Editing a nanobody against tryptophan synthase alpha chain

The target is a bacterial tryptophan synthase alpha chain: MNRIDALFTRLEKERKKAFIVYITAGDPALRTTERLVAELEKAGVDLVELGIPFSDPLADGPTIQKASQRALSKGANIRSILHMVRSVRKHVRLPIVFMTYYNLLLHYGLERFVMDAKGSGADGVIIPDLPPEEAKELIAISRKADFATIFLAAPTSTKARLKKIADKSTGFIYYVSLTGVTGARSRLPQDISKNVGDLKRITGKPICVGFGISTPSQVKRILRLADGIIVGSAIIKVIEKNIGKKDLYKKVSSFVSKLEKAIHGK

The starting nanobody, numbered sequentially along the chain, is: QVQLVETGGGLVQPGGSLRLSCTASGFEFDVYNMTWYRQAPGKQRELVAVIRSDGSNTNYTDSVRGRFTISRDNTKNMVYLQMNSLKPEDTAVYYCNVKFGDSWGQGTQVTVSS

The predicted pose of the binder on its target:
């Protein structure tokens, strides 16, 4: 049983929801990311999503774009990131997945990427710009390696799209609320409840919701519907504010522990 | 059901202007950032411009910055793209969507040719 499937099997038995964290690999440096992954596991994070930095200024929202620029300025690339994952895996047991754009994988080589990423100790990949109907080769390679391919469901996905996404996804299904949920909004978009409900009627696979800045009440409402929550830009902002400071790890760990208590109910 | 209807394309000479419109329905329009994409023949679809859900912030790919302006009207569920100083390399089918949306309209063809 791979680490992702083992995680969700254990969480279901414990009646707990997954706490997933996104950070950009190499922001502000690869050594920082390596230590952050260990600190995140210690703080109770269930799965870490590592973003491979990408130069397109419109690919991500402003917070993640700045994180990518910082990582790229220090020379982060797929090869150096895979080396870092191999090192961090010696100290952590939680599932690690990459988030990356398809063009980066094509340039690296699809089969080479899956084999090298699996060999480094990563457990899967999320490719936001690759729909499952265009991912036949990647899916075939990844299934042979027991490497998860996690596809996005969007707020605008039709029922037919949700079925296809559910059928082709392994590990979990990523429901993207998008950074378009305007930061500290006072209400939860109504389409989250509908779309997560539609997915749950179609599949038994875990559904995790990516959401921007959230209040504890919004987190609790999402987790009544979903199997997990994915937090990214809020943690990236804490890293950004504390670049170069000795207490960066403590600041991140403190922030993460507060979210962990809200998600796991401790 | 999600619907995205793009209009306003056409044939125009270099240096000309066009205004694209997008009518969106079937989702909670006013909570999502909206994006214009374009796809030239034989190329991958690319992001062109993005506007925040409340209209407060915009951003553009470098090749159109200063020439294109994205705007929105949340009372009408509409997104617009004002395209000025058009160049032949702007020739493409233009689409609106949420970022990473997987339900597409037919798009609107923009052709810039002397």
């Amino acid at each position: 049983m791979n680490r992702i499937d083992a995680l969700f099997t254990r969480l279901e038995k414990e009646r707990k929801k997954a706490f997933i964290v996104y950070i950009t690999a190499g922001d502000p440096a690869l050594r920082t990311t390596e230590r952050l992954v260990a600190e995140l596991e210690k703080a109770g994070v269930d799965l870490v999503e590592l973003g491979i930095p990408f130069s397109d200024p419109l690919a991500d929202g402003p917070t993640i774009q700045k994180a990518s620029q910082r990582a790229l300025s220090k020379g982060a690339n797929i090869r150096s990131i895979l080396h870092m994952v191999r090192s961090v895996r010696k100290h952590v047991r939680l599932p690690i997945v990459f988030m990356t754009y398809y063009n980066l994988l094509l340039h690296y080589g699809l089969e080479r990427f899956v084999m090298d990423a699996k060999g480094s100790g990563a457990d899967g990949v999320i490719i936001p710009d690759l729909p499952p109907e265009e991912a036949k080769e990647l899916i075939a390679i990844s299934r042979k390696a027991d490497f998860a391919t996690i596809f996005l469901a969007a707020p605008t996905s039709t029922k037919a799209r949700l079925k296809k996404i559910a059928d082709k996804s392994t590990g979990f299904i990523y429901y993207v609320s998008l950074t378009g949920v305007t930061g500290a909004r006072s209400r939860l978009p109504q389409d989250i409840s509908k779309n997560v409900g539609d997915l749950k009627r179609i599949t038994g696979k875990p559904i995790c919701v990516g959401f921007g800045i959230s209040t504890p009440s919004q987190v609790k409402r999402i987790l009544r519907l979903a199997d997990g929550i994915i937090v990214g830009s809020a943690i990236i902002k804490v890293i950004e504010k504390n670049i170069g400071k000795k207490d960066l790890y403590k600041k991140v760990s403190s922030f993460v522990s507060k979210l962990e208590k809200a998600i796991h109910g401790k | 059901q999600v619907q995205l209807v793009e209009t306003g394309g056409g044939l125009v000479q270099p240096g000309g202007s066009l205004r694209l419109s997008c009518t969106a329905s079937g989702f909670e329009f006013d909570v999502y950032n909206m994006t214009w994409y374009r796809q030239a023949p034989g190329k991958q679809r690319e992001l062109v411009a993005v506007i925040r859900s409340d209209g407060s912030n915009t951003n553009y790919t470098d090749s159109v910055r200063g020439r294109f302006t994205i705007s929105r009207d949340n009372t009408k569920n509409m997104v617009y793209l004002q395209m000025n100083s058009l160049k032949p390399e702007d020739t493409a089918v233009y689409y609106c969507n949420v970022k990473f949306g997987d339900s597409w309209g037919q798009g609107t063809q923009v052709t810039v040719s002397s």

Nothing here was measured in a lab, so every structure and every outcome is a computed prediction.

1. V98F, in the nanobody's CDR3, is predicted to bind more weakly than the starting design. The edit trades a small branched side chain for an aromatic ring. Neither version settles into a reliable position on the target, so there are no trustworthy contacts to explain the difference. The starting design remains the reference, meaning the best design so far and the one the next mutant is built from.

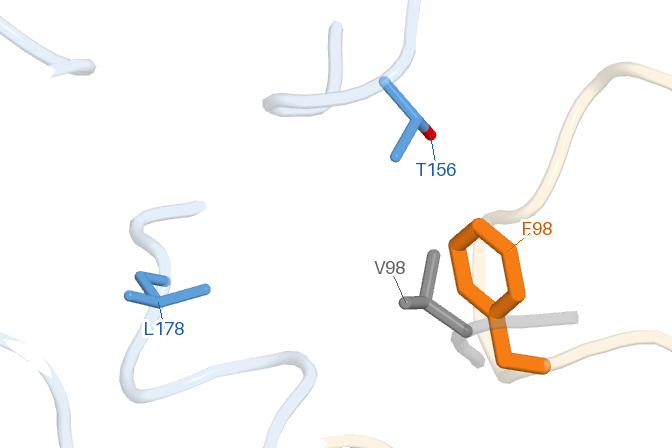
V98F near target residues T156 and L178, with the old side chain in gray, the new one in orange and the target's residues in blue. Throughout, dashed lines are the polar contacts of just the one model drawn; some don't hold up in repeat predictions, and the text doesn't count them.

2. N59V/V98Y is computed to be unfavorable. This mutant replaces a polar amide in CDR2 with a small hydrophobic group and puts another aromatic ring at CDR3 position 98. Its placement is as uncertain as the reference's, and the loss cannot be assigned to either edit. Both mutants with a ring at 98 have fallen behind, though without a credible complex that says little about the room available there. Neither edit is kept.

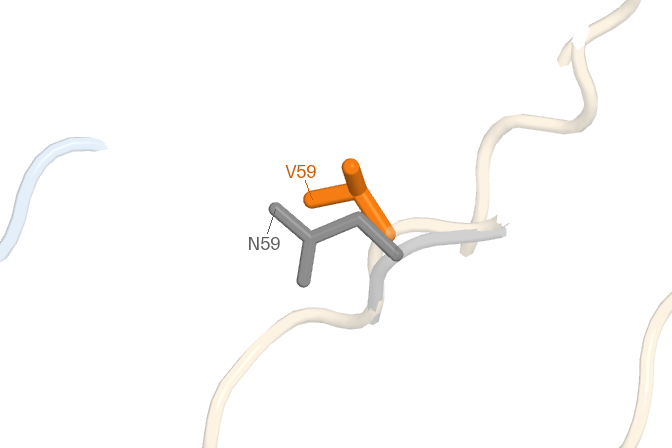
N59V, with the old binder laid onto the new pose and no target residue close enough to be drawn.

3. D54L, in CDR2, is expected to hurt. Leucine removes a negative charge and adds hydrophobic surface, which generally pays off only when there is something to bury it against. No dependable binding mode emerges to show such a partner, and the nanobody keeps D54.

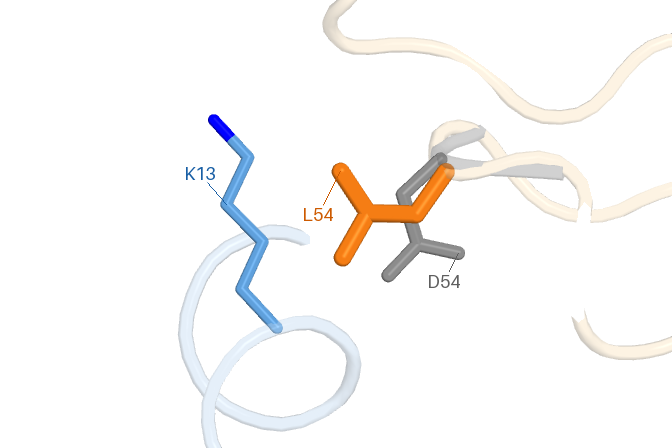
D54L and target residue K13, with the old binder laid onto the new pose.

4. V50P, also in CDR2, is predicted to diminish binding. Proline restricts the backbone and removes an amide hydrogen, so it may disturb the base of the loop. That is an inference from general chemistry, since the model still cannot place the nanobody with confidence. The reference is unchanged.

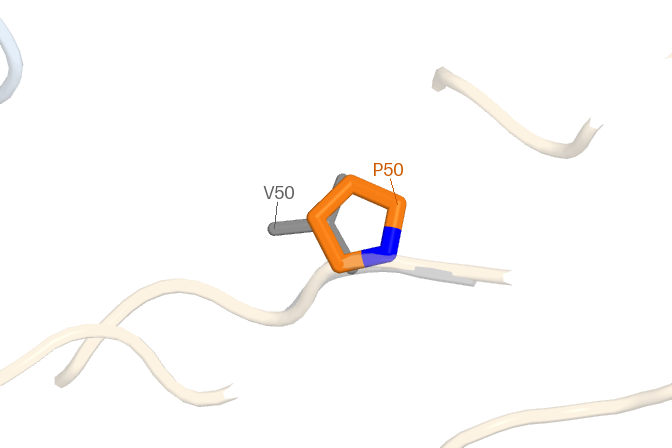
V50P, with the old binder laid onto the new pose and no target residue near enough to appear.

5. R52Y/N57Y, a pair of CDR2 edits, is predicted to bind more tightly. Where the arginine and asparagine had no reliable contacts, the two tyrosines now sit in a well-defined complex. Y52 rests against the target's P62, in a helix, and against G180 and V181, in a loop. Y57 also leans on P62. Aromatic faces pack well against proline rings and glycine backbone, so this largely nonpolar patch plausibly suits them better than the charged and polar originals. The edits arrive together and share the credit, and the mutant becomes the reference.

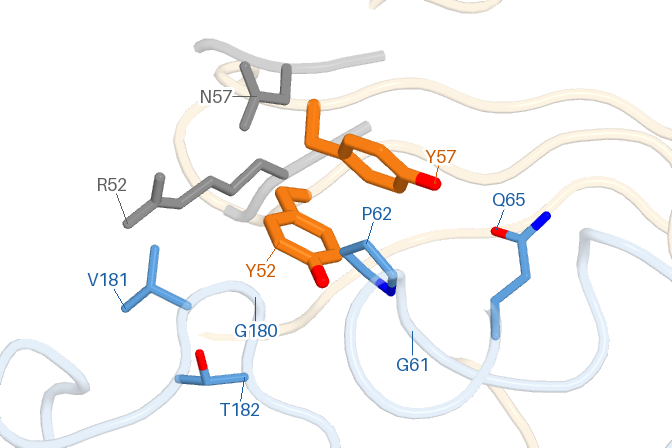
R52Y/N57Y with target residues G61, P62, Q65, G180, V181 and T182.

6. Y52H leaves predicted binding about the same. The smaller histidine ring still touches the target's P62 but gives up the tyrosine's contacts with G180 and V181. This suggests that those two contacts add little in this design, and that a ring beside P62 may be enough. With no gain from the swap, the reference keeps Y52.

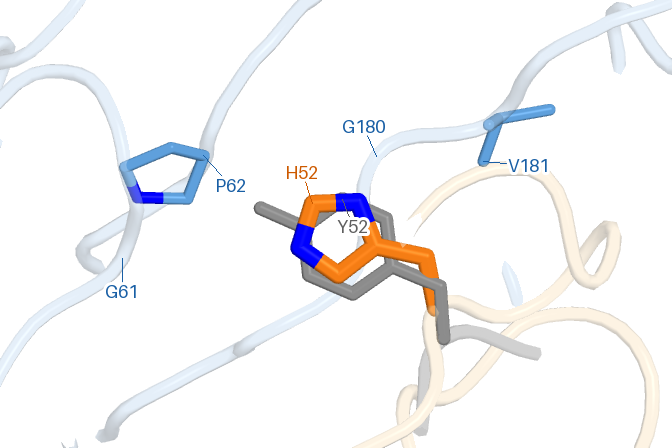
Y52H with target residues G61, P62, G180 and V181.

7. D30E/Y52H is computed to be roughly neutral. In CDR1, D30 forms a salt bridge with the target's R187, and the longer E30 preserves it. H52 again touches only P62. Because Y52H alone made little difference, D30E appears to make little as well, perhaps because a flexible arginine on a loop can meet an acid of either length. Neither edit is carried forward.

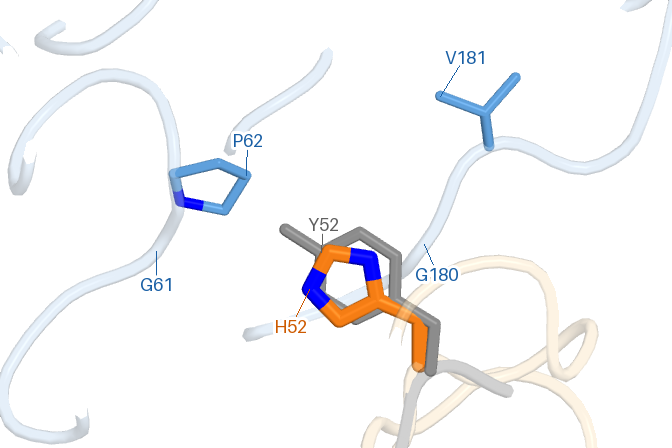
The Y52H edit of this double mutant, with target residues G61, P62, G180 and V181.

8. F100I, in CDR3, is predicted to bind far more weakly. In the reference, F100 nestles among the target's Y101, P128, L152 and L178, a hydrophobic cluster drawn from three loops and a strand. With isoleucine, the nanobody no longer has a convincing position on the target at all. Isoleucine is hydrophobic too, so the likely problem is shape: a shorter side chain that branches near the backbone cannot fill the space of a flat ring. F100 looks like an anchor, and it stays.

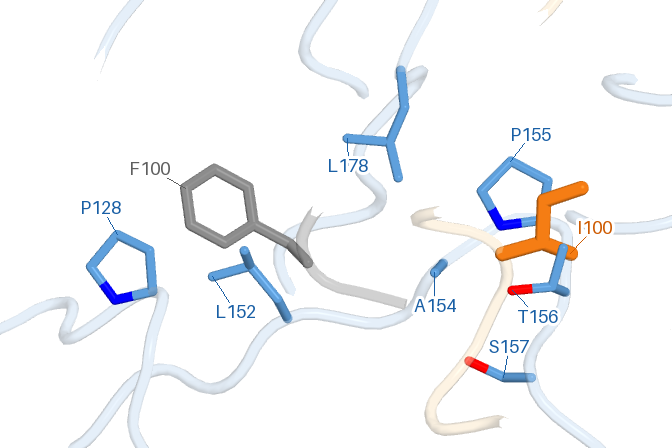
F100I laid onto the earlier design's pose, with target residues P128, L152, A154, P155, T156, S157 and L178.

9. For Y57R, in CDR2, the prediction is weaker binding. The tyrosine lies against the target's P62, and once arginine takes its place the complex becomes uncertain. A flexible, charged side chain is probably a poor substitute for a ring against proline. This single edit shows that Y57 matters to the modelled complex, although it does not establish that N57Y alone would have produced the earlier gain. The reference keeps its tyrosine.

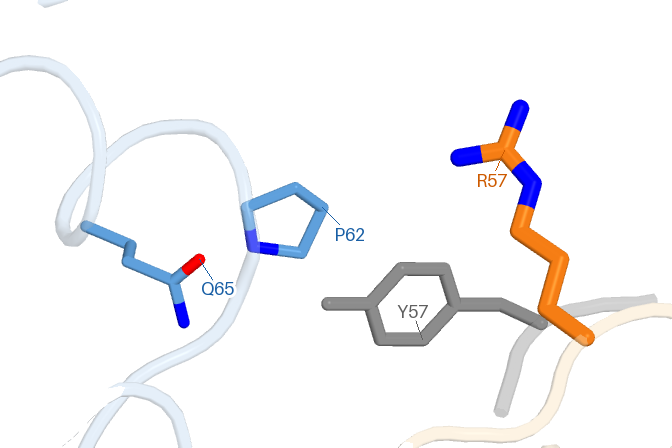
Y57R with target residues P62 and Q65.

10. N33E, in CDR1, is predicted to boost binding. N33 hydrogen-bonds to the backbone of the target's G180, whereas E33 packs against L178 and makes a backbone-to-backbone hydrogen bond with it. Other hydrogen bonds appear too: from the nanobody's S53 backbone to the target's T179 backbone, from Y52 to the backbone of G180, and from E28 to the backbone of D191. In exchange, Y52 leaves P62, and the nanobody's K99 loses its bond to the backbone of the target's L58. E33 forms no salt bridge, so the benefit seems to come from the longer side chain letting the nanobody sit more closely along the target's 178–181 loop. This mutant is the new reference.

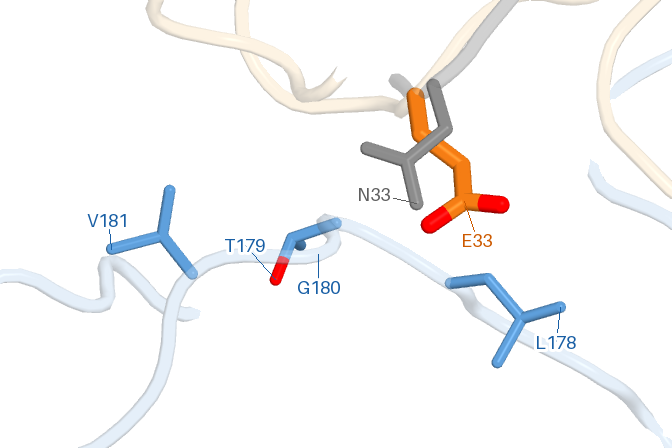
N33E with target residues L178, T179, G180 and V181.

11. Y52F/S53R, in CDR2, is expected to neither help nor hurt. Lacking the hydroxyl, F52 loses the hydrogen bond to the target's G180, and its packing shifts from G180 and V181 to P62 and G180. R53 keeps the backbone pairing with T179 and lies against T179 and V181, but it gives up serine's additional hydrogen bond and brings a positive charge close to the target's R187. Elsewhere, the nanobody's E33 gains contact with G180 and its D54 parts from V181. Gains and losses may cancel, though the two edits cannot be separated here. The reference stands.

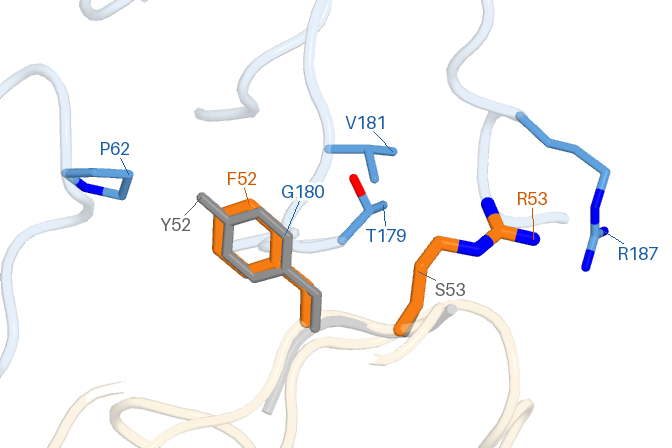
Y52F/S53R with target residues P62, T179, G180, V181 and R187.

12. D102H, in CDR3, is computed to be favorable. The aspartate has a salt bridge with the target's R161 and a hydrogen bond to S157, and both disappear. Histidine instead bonds to the backbone of P128 and packs against D129, P131 and R161, while its own backbone hydrogen-bonds to R161. The nanobody's Y52 returns to P62 and its K99 regains the bond to L58, at the cost of backbone-directed bonds from Y52 to G180 and from S103 to T156. A mostly neutral ring may suit this spot because it offers more surface for packing and avoids placing an acid near the target's D129. An exposed salt bridge can be worth less than a snug fit, and H102 joins the reference.

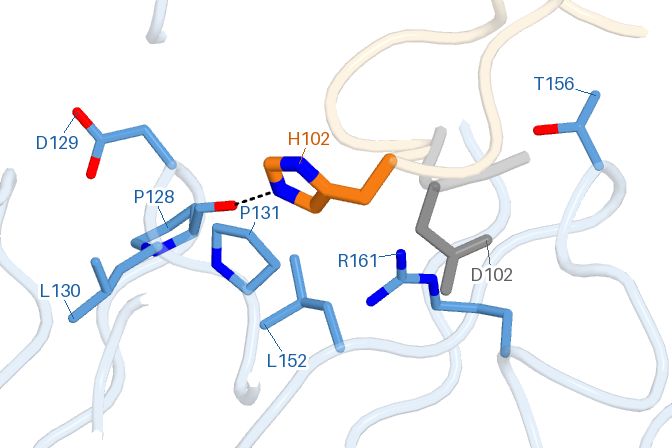
D102H with target residues P128, D129, L130, P131, L152, T156 and R161.

13. Y32L, in CDR1, is predicted to diminish binding sharply. Y32 spans the target's P155, S177, P189 and D191 and hydrogen-bonds to D191, while leucine reaches only P155. The losses spread: the nanobody's E28 lets go of the D191 backbone, Y52 comes off P62, and S53 no longer pairs with T179. New contacts between its K99 and the target's A59 do not make up for this. The site appears to need tyrosine's reach, ring and polar tip, though this mutant cannot say which matters most. Y32 is retained.

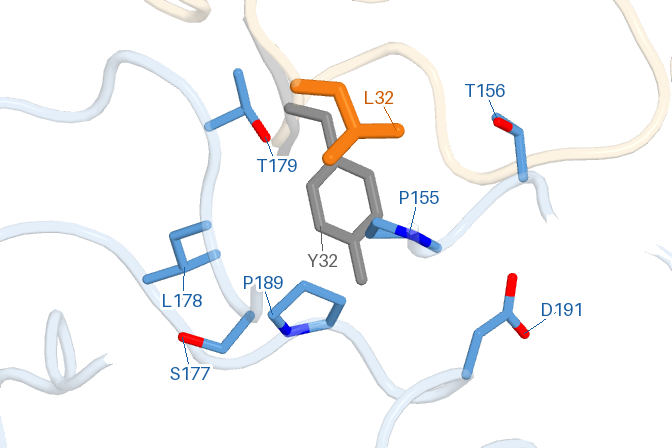
Y32L with target residues P155, T156, S177, L178, T179, P189 and D191.

14. E33D, in CDR1, is expected to hurt a great deal. E33 lies against the target's L178 and G180 and pairs with the L178 backbone. Aspartate, one carbon shorter, loses L178 and instead hydrogen-bonds to T179 and to the backbone of G180, much as the original asparagine did with G180. The S53 pairing with T179 also goes, along with the E28 bond to D191 and the Y32 packing against it. Since the charge is unchanged, length is the likely explanation: both shorter residues tried here bond to G180 and miss the arrangement that glutamate supports. The edit is dropped.

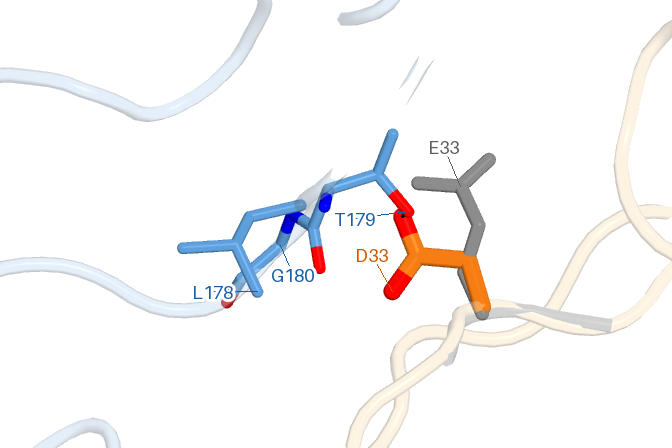
E33D with target residues L178, T179 and G180.

The best design overall is mutant 12, which carries N33E/R52Y/N57Y/D102H. It has a confidently modelled interface and is predicted to bind far more tightly than the starting nanobody.

Its sequence is: QVQLVETGGGLVQPGGSLRLSCTASGFEFDVYEMTWYRQAPGKQRELVAVIYSDGSYTNYTDSVRGRFTISRDNTKNMVYLQMNSLKPEDTAVYYCNVKFGHSWGQGTQVTVSS

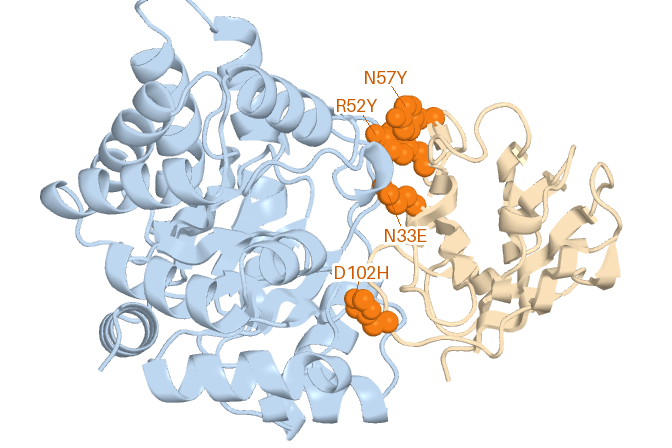
The whole final complex, with the target in pale blue, the binder in pale orange and the side chains that differ from the start as orange spheres.

For this target, the predictions favor aromatic anchors combined with close backbone pairing. The nanobody's F100 fills the hydrophobic site formed by the target's A59, Y101, P128 and L152, and its Y32 stretches from P155 to D191. Glutamate is preferred at nanobody position 33, where it accompanies backbone hydrogen bonds from positions 33 and 53 to the target's L178 and T179. Around the target's P62, the favored arrangement is tyrosine at nanobody position 57 and a ring at 52, where histidine does about as well and phenylalanine is tolerated alongside S53R. At nanobody position 102, histidine against the target's P128, D129, P131 and R161 is preferred to aspartate, while either acid at 30 can pair with the target's R187.

The predictions most strongly disfavor isoleucine at nanobody position 100, leucine at 32 and aspartate at 33, and they also count against arginine at 57. At the three most sensitive positions, keeping the hydrophobicity or the charge is not enough, and the side chain also seems to need the length and shape to reach its partners.